# Designing a minibinder against an Rrf2 family transcriptional regulator

Target, an Rrf2 family transcriptional regulator: MQITARVDYAVRALAELASTDGRAASRAELAENQDIPAKFLETILADLKRAGVVRSQRGAHGGYTLAARPEDVSIADVIRAVEGPLTSVRGSAPEDMEYAGSAAQLRDVWVAVRAGIRQVLESTTLQHLIDGRLPDGVQRLLEDSEAWRRR

Starting binder: ESPFTPEDAREMAEFIIRFAREQGNDELARRLLEGSGGDLRVFFRLARIAYRELDPSIAEMAEAAYEALQ

Structure prediction before any mutation:
């Protein structure tokens, strides 16, 4: 699984919205604050709105707001909204893959990989980002010095 | 969804160069700038090819920009 620029900028825009305490923020404000190209952000917000993560309103005071509380929107929710399922093998969900012979256990390996990724992405919310405090399980991963090594 | 304008295309091209540099890929930024020779259509053709494996979301935006400049 790859964290694309689209996902990264979607989370940045949503963190801005999470910080407004319910005030609508315009697309121009979000683009300026996070240095996002206007057209790129337009496509991101369209996906987020379609997925029900944000709402829009028209008029002179128009803009975007979160459609849910920041503590109820995980990073995984954002990825699903703009990219689809978190992990797959050859376009299939790992649990549906079939392997034979010496590779018979490979399906379970891919399921475990997805489970580990989901532990981080499902547990981390927009509220955690704006508070600057990550979940304990995520924080423990960061305390391992090997997490910071390039390979 | 609004039309992709010439200003949108310039902004996207500048973003792609900045994005490459921020990722530590100054060589890609140089190849895109020098290879395009100031022609945005060539720029986005090169960018979509370069980013197809690096970042599909950037490649998708480069494709959209290329299509809009036809």
């Amino acid at each position: 699984m790859q964290i694309t620029a689209r996902v990264d900028y979607a989370v940045r825009a949503l963190a801005e919205l999470a910080s407004t305490d319910g005030r609508a923020a315009s697309r121009a404000e979000l683009a300026e604050n996070q240095d996002i190209p206007a057209k790129f952000l337009e496509t991101i917000l369209a996906d987020l709105k379609r997925a029900g993560v944000v709402r829009s309103q028209r008029g002179a005071h128009g803009g975007y707001t979160l459609a849910a509380r920041p503590e109820d929107v995980s990073i995984a929710d954002v990825i699903r909204a703009v990219e689809g399922p978190l992990t797959s093998v050859r376009g299939s969900a790992p649990e549906d893959m079939e392997y034979a012979g010496s590779a018979a256990q490979l399906r379970d390996v891919w399921v475990a990989v997805r489970a580990g990724i989901r532990q981080v992405l499902e547990s981390t919310t927009l509220q955690h980002l704006i508070d600057g405090r990550l979940p304990d399980g995520v924080q423990r991963l960061l305390e391992d010095s090997e997490a910071w090594r390039r390979r | 969804e609004s039309p992709f304008t010439p200003e949108d295309a310039r902004e996207m091209a500048e973003f792609i160069i900045r994005f490459a540099r921020e990722q530590g890929n100054d060589e890609l930024a140089r190849r895109l700038l020098e290879g395009s020779g100031g022609d945005l259509r060539v720029f986005f053709r090169l960018a979509r090819i370069a980013y197809r494996e690096l970042d599909p979301s950037i490649a998708e935006m480069a494709e959209a920009a290329y299509e809009a400049l036809q």

All structures and outcomes here are computed predictions, not experimental measurements.

## Round 1: M12D and F15Y

The predicted affinity conferred by M12D with F15Y falls far below that of the running best, the starting design. In the binder's first helix, Met12 and Phe15 both rest against target Pro37 and Phe40, and Phe15 also meets target Tyr9. The variant has no reliable pose. Burying a charge in this nonpolar patch is a plausible cause, but the mutations are not separated.

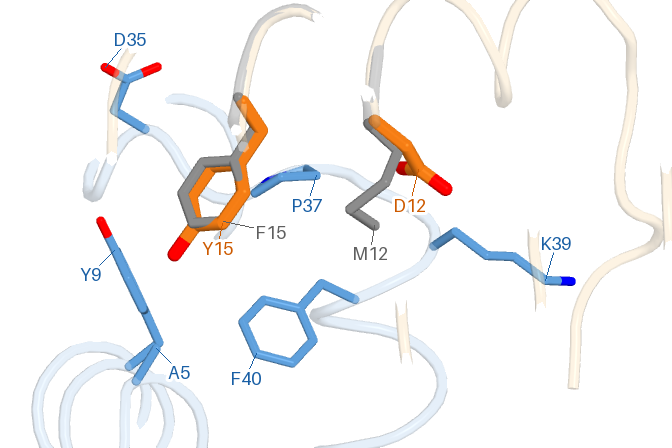
M12D and F15Y overlaid on the earlier pose, with old side chains gray, new ones orange, and target residues including Tyr9, Pro37 and Phe40 blue. Each close-up shows one of several predicted models, with close polar atoms joined by dashes; the text counts only contacts that most of the models share.

## Round 2: F4Y

The binder with F4Y is predicted to be comparable to the running best. Either ring at this loop position lies against target Lys39. Binder Pro3 gains contact with target Thr43, while binder Ser2 loses hydrogen bonds to target Lys39 and Glu42. These changes may offset each other, and Phe4 stays.

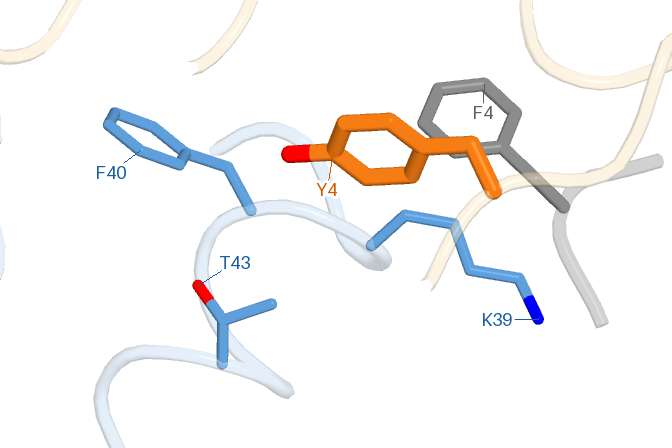
F4Y beside target Lys39, Phe40 and Thr43.

## Round 3: D55N

Set against the running best, the D55N variant is predicted to bind far worse. Binder Asp55, in a loop, touches target Thr4 and Ala5 and hydrogen-bonds to the Ala5 backbone. With asparagine, the binder cannot be placed confidently. The two side chains are similar in size, so the charged carboxylate, a strong acceptor for a backbone NH, probably matters.

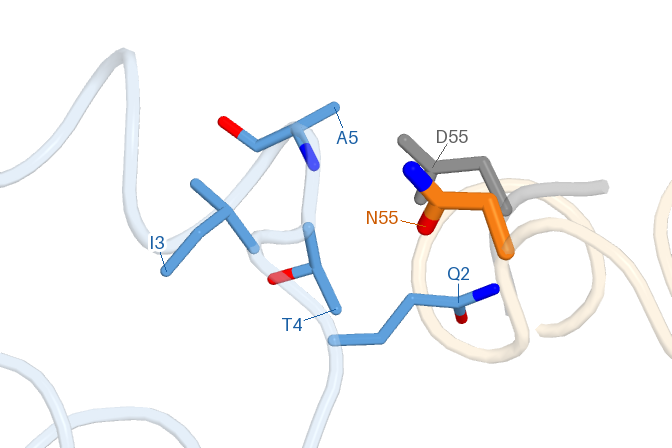
D55N with target Gln2, Ile3, Thr4 and Ala5.

## Round 4: S57D and M61F

The modelled affinity with S57D and M61F trails that of the running best by a wide margin. In the binder's fourth helix, Ser57 hydrogen-bonds to the backbone of target Ala5 and Arg6, while Met61 lies against target Lys39 and Phe40. No dependable complex emerges, and either mutation could be responsible.

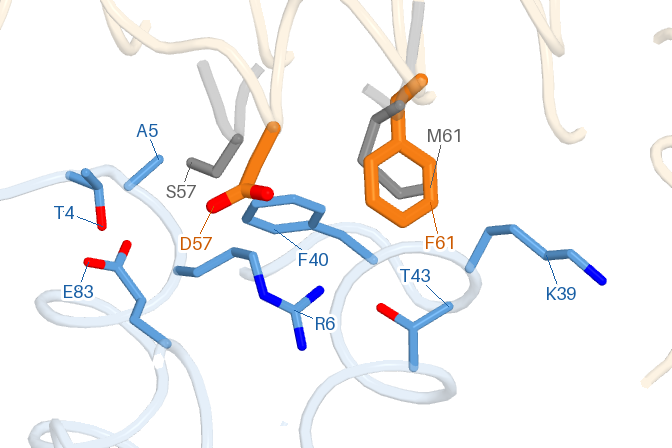
S57D and M61F with target Ala5, Arg6, Lys39 and Phe40.

## Round 5: S57D

The binder with S57D alone is a far weaker predicted hit than the running best. Its pose is again uncertain, so this mutation suffices to disrupt the design. Although target Arg6 offers a positive charge nearby, aspartate probably cannot fit where serine's small hydroxyl meets the target backbone.

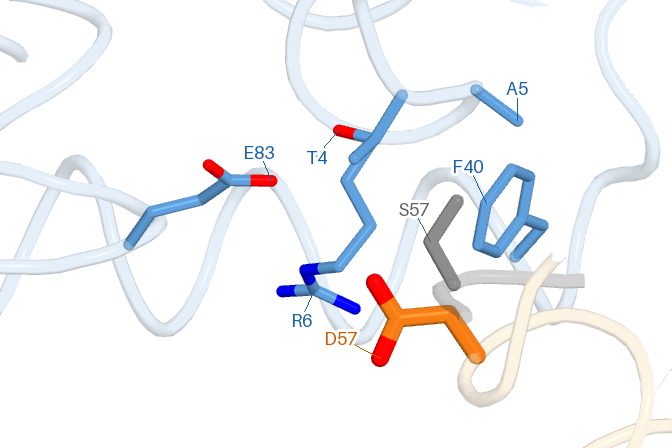
S57D near target Ala5, Arg6 and Glu83.

## Round 6: F15H

Compared with the running best, the F15H variant is predicted to bind far better. Binder His15 preserves the packing against target Tyr9 and Pro37 and adds a hydrogen bond to Tyr9. Its contact with target Phe40 goes, as does the hydrogen bond from binder Arg18 to the backbone of target Asp35.

Histidine likely suits this spot because it offers both a flat packing surface and a polar partner for the tyrosine hydroxyl. F15H is carried forward.

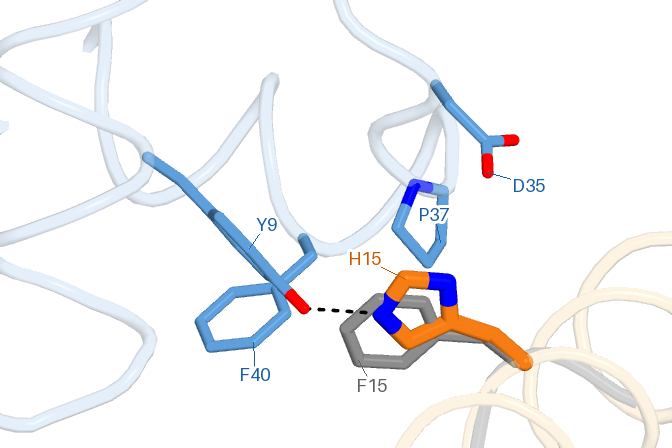
F15H among target Tyr9, Asp35, Pro37 and Phe40.

## Round 7: S2D and R18E

The computed affinity conferred by S2D and R18E lags far behind that of the running best, which now carries His15. In the binder's opening loop, Asp2 keeps the backbone hydrogen bonds and gains a salt bridge to target Arg27, but loses serine's side-chain bonds and sits near the like charge of target Glu42.

In the first helix, binder Glu18 gives up arginine's salt bridge to target Asp35, and binder His15 shifts from target Tyr9 to Asp35. Charge repulsion could contribute at either mutated site, and neither mutation is kept.

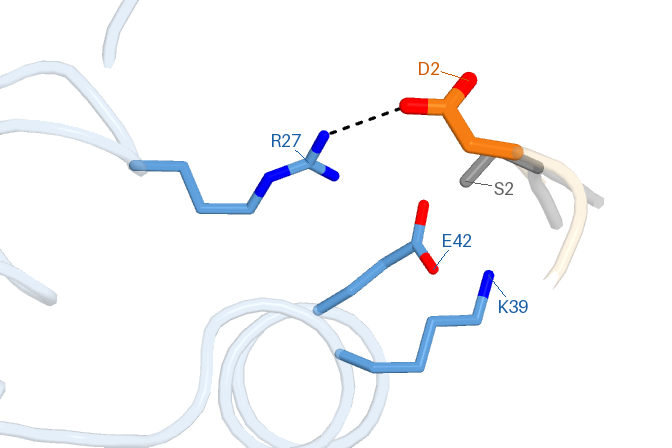
S2D with target Arg27, Lys39 and Glu42.

## Round 8: M12W

The binder with M12W is expected to be a much weaker hit than the running best. Binder Trp12 still meets target Pro37 and Phe40 and also reaches Lys39. However, binder Phe4 and Met61 lose their packing against that lysine, and binder Ser2 loses its backbone hydrogen bond to target Glu42. The bulky indole seems to gain its contact by displacing its neighbours.

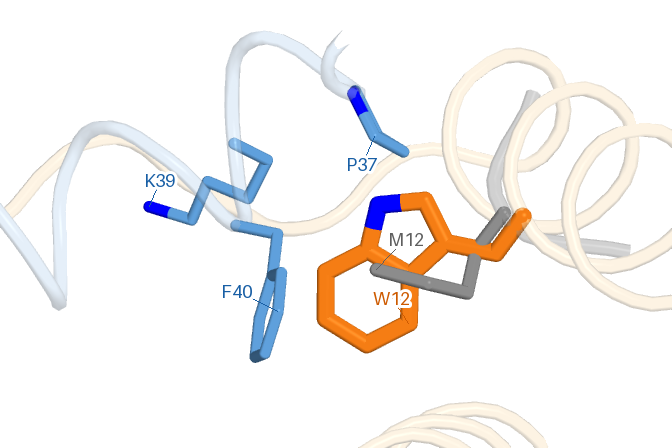
M12W against target Pro37, Lys39 and Phe40.

## Round 9: D55L

Judged against the running best, the D55L variant has far worse predicted binding. Leucine's side chain cannot replace the hydrogen bond from binder Asp55 to the backbone of target Ala5, and no trustworthy pose results. Nonpolar packing is apparently no substitute here.

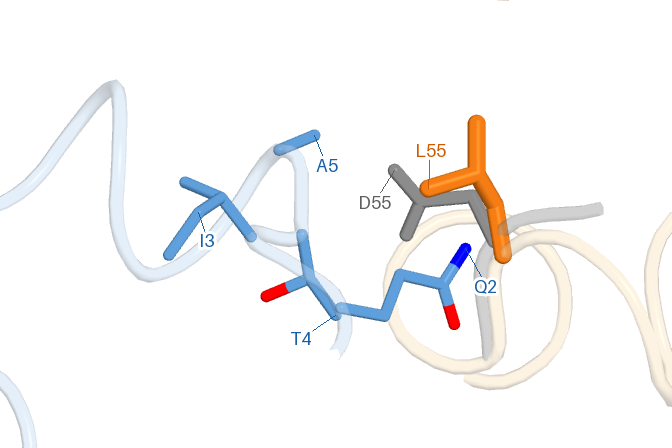
D55L overlaid on the earlier pose, beside target Thr4 and Ala5.

## Round 10: M12V and M61N

The predicted affinity with M12V and M61N is far below that of the running best. Both binder methionines touch target Phe40, with Met12 also covering target Pro37 and Met61 reaching target Lys39 and Thr43. The variant has no clear docking arrangement. Shorter valine and polar asparagine may leave this patch poorly covered, though their separate effects are unknown.

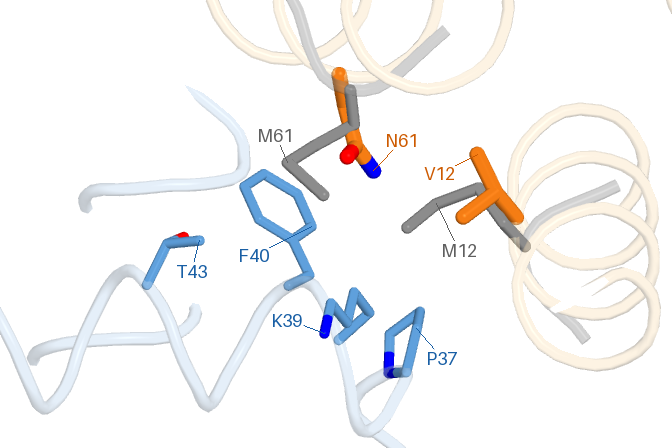
M12V and M61N with target Pro37, Lys39, Phe40 and Thr43.

## Round 11: E1G and D55Y

The binder with E1G and D55Y is modelled as a far weaker hit than the running best. It cannot be positioned reliably. Binder Glu1, at the chain's tip, only grazes target Glu42. Losing the bond from binder Asp55 to the target backbone is the likelier cause, given the earlier replacements there.

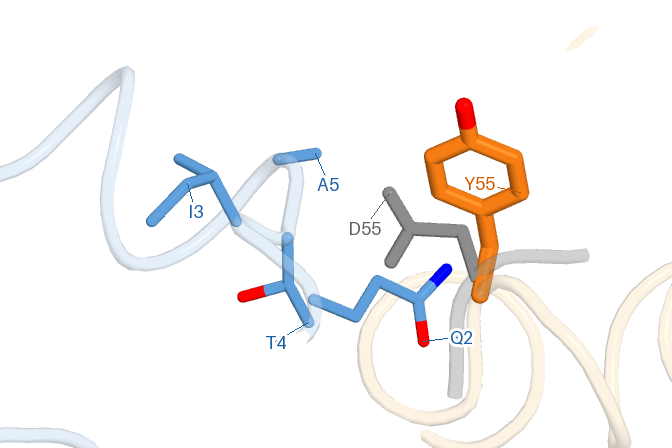
D55Y overlaid on the earlier pose, near target Gln2, Thr4 and Ala5.

## Round 12: D8P

Relative to the running best, the D8P variant is predicted to bind far worse. Binder Asp8 leans against target Lys39, whereas the variant yields no convincing complex. Proline lacks a backbone NH and may distort the first helix, which also presents binder Met12 and His15.

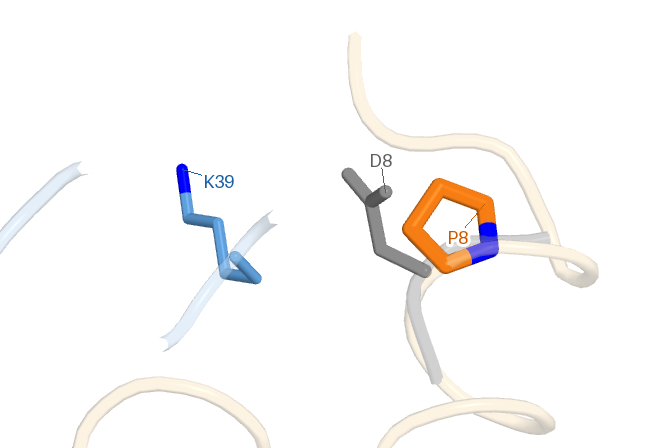
D8P beside target Lys39.

## Round 13: E1A and L54V

The computed affinity conferred by E1A and L54V roughly equals that of the running best. Binder Ala1 still only brushes target Glu42, and binder Val54 keeps its loop's backbone hydrogen bond to target Gln2. Neither contact appears to depend much on the side chain. Binder Pro3 adds a backbone hydrogen bond to target Lys39 without evident benefit, and the running best stays.

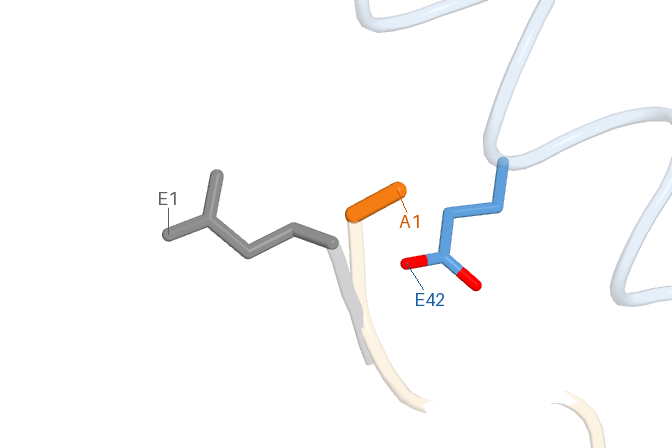
E1A near target Glu42.

## Round 14: F4W and F19Y

The binder with F4W and F19Y is a far stronger predicted hit than the running best. Binder Trp4, in the opening loop, lies against target Lys39, and binder Tyr19, in the first helix, against target Ala5, just as the phenylalanines do.

These contacts do not explain the gain. A broader ring might cover the lysine's hydrocarbon stem better, but neither mutation can be credited alone. Both are carried forward.

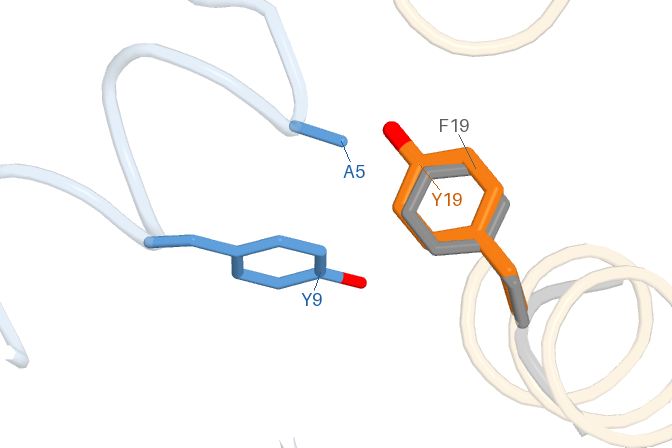
F19Y with target Ala5 and Tyr9.

## Round 15: S57Q

Against the new running best, the S57Q variant is computed to bind far worse. Binder Ser57 nestles against the backbone of target Ala5 and Arg6, while glutamine leaves the pose unresolved. Since neutral glutamine and charged aspartate both fare badly, size and hydrogen-bond geometry are the likely constraints.

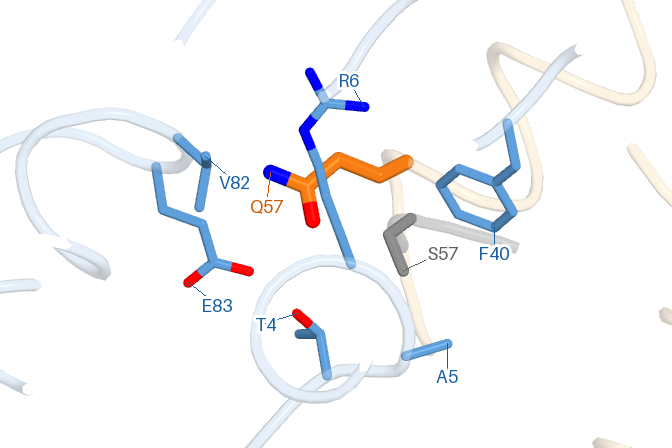
S57Q among target Ala5, Arg6, Val82 and Glu83.

## Round 16: L54Y and M61E

The predicted affinity conferred by L54Y and M61E trails that of the running best. Binder Tyr54 retains the backbone hydrogen bond to target Gln2. Binder Glu61 still touches target Phe40, forms a salt bridge with target Arg6 and hydrogen-bonds to target Thr43, but lacks methionine's packing against Lys39 and Thr43. The polar gains may not repay the lost packing and the cost of partly burying a charge, although L54Y could also contribute. Neither is kept.

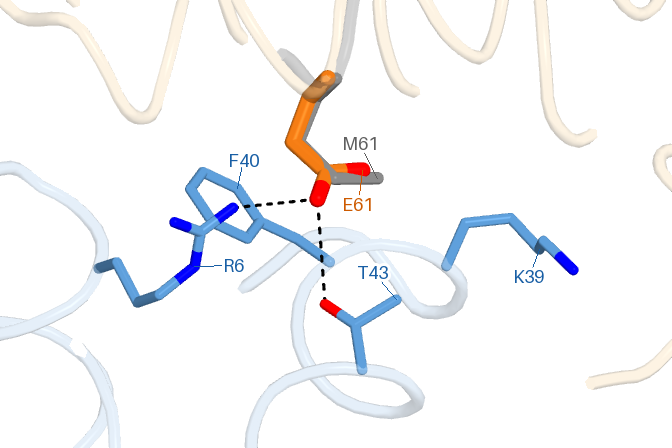
M61E with target Arg6, Lys39, Phe40 and Thr43.

## What the predictions favor

The best design overall carries F4W, F15H and F19Y: ESPWTPEDAREMAEHIIRYAREQGNDELARRLLEGSGGDLRVFFRLARIAYRELDPSIAEMAEAAYEALQ

It is predicted to bind far better than the starting design, and its interface is modelled with confidence.

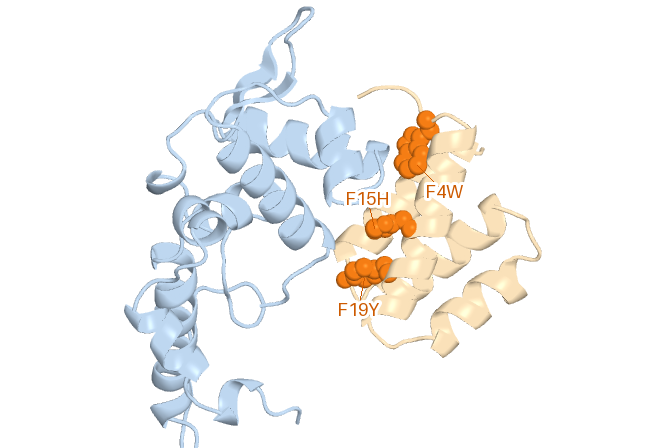
The final complex, with the target pale blue, the binder pale orange, and the F4W, F15H and F19Y side chains as orange spheres.

Around target Pro37, Lys39 and Phe40, the predictions favor flexible nonpolar methionines at binder positions 12 and 61 and an aromatic ring at position 4. Binder Trp4 is favored as a pair with Tyr19, which covers target Ala5. Position 15 does best with histidine, which both packs against and hydrogen-bonds to target Tyr9.

At the backbone of target Ala5 and Arg6, the predictions favor a carboxylate at binder position 55 and a small hydroxyl at 57. The best design also has hydrogen bonds from binder Ser2 to target Lys39 and Glu42, and salt bridges from binder Arg18 and Glu60 to target Asp35 and Arg6, respectively. Binder positions 1 and 54 appear more tolerant.

On the binder, the predictions argue against replacing Asp55, enlarging Ser57, crowding position 12 with tryptophan or putting proline at position 8. With less certainty, because the mutations come in pairs, they also disfavor acidic residues at positions 2 and 18 and short or polar replacements for Met12 and Met61.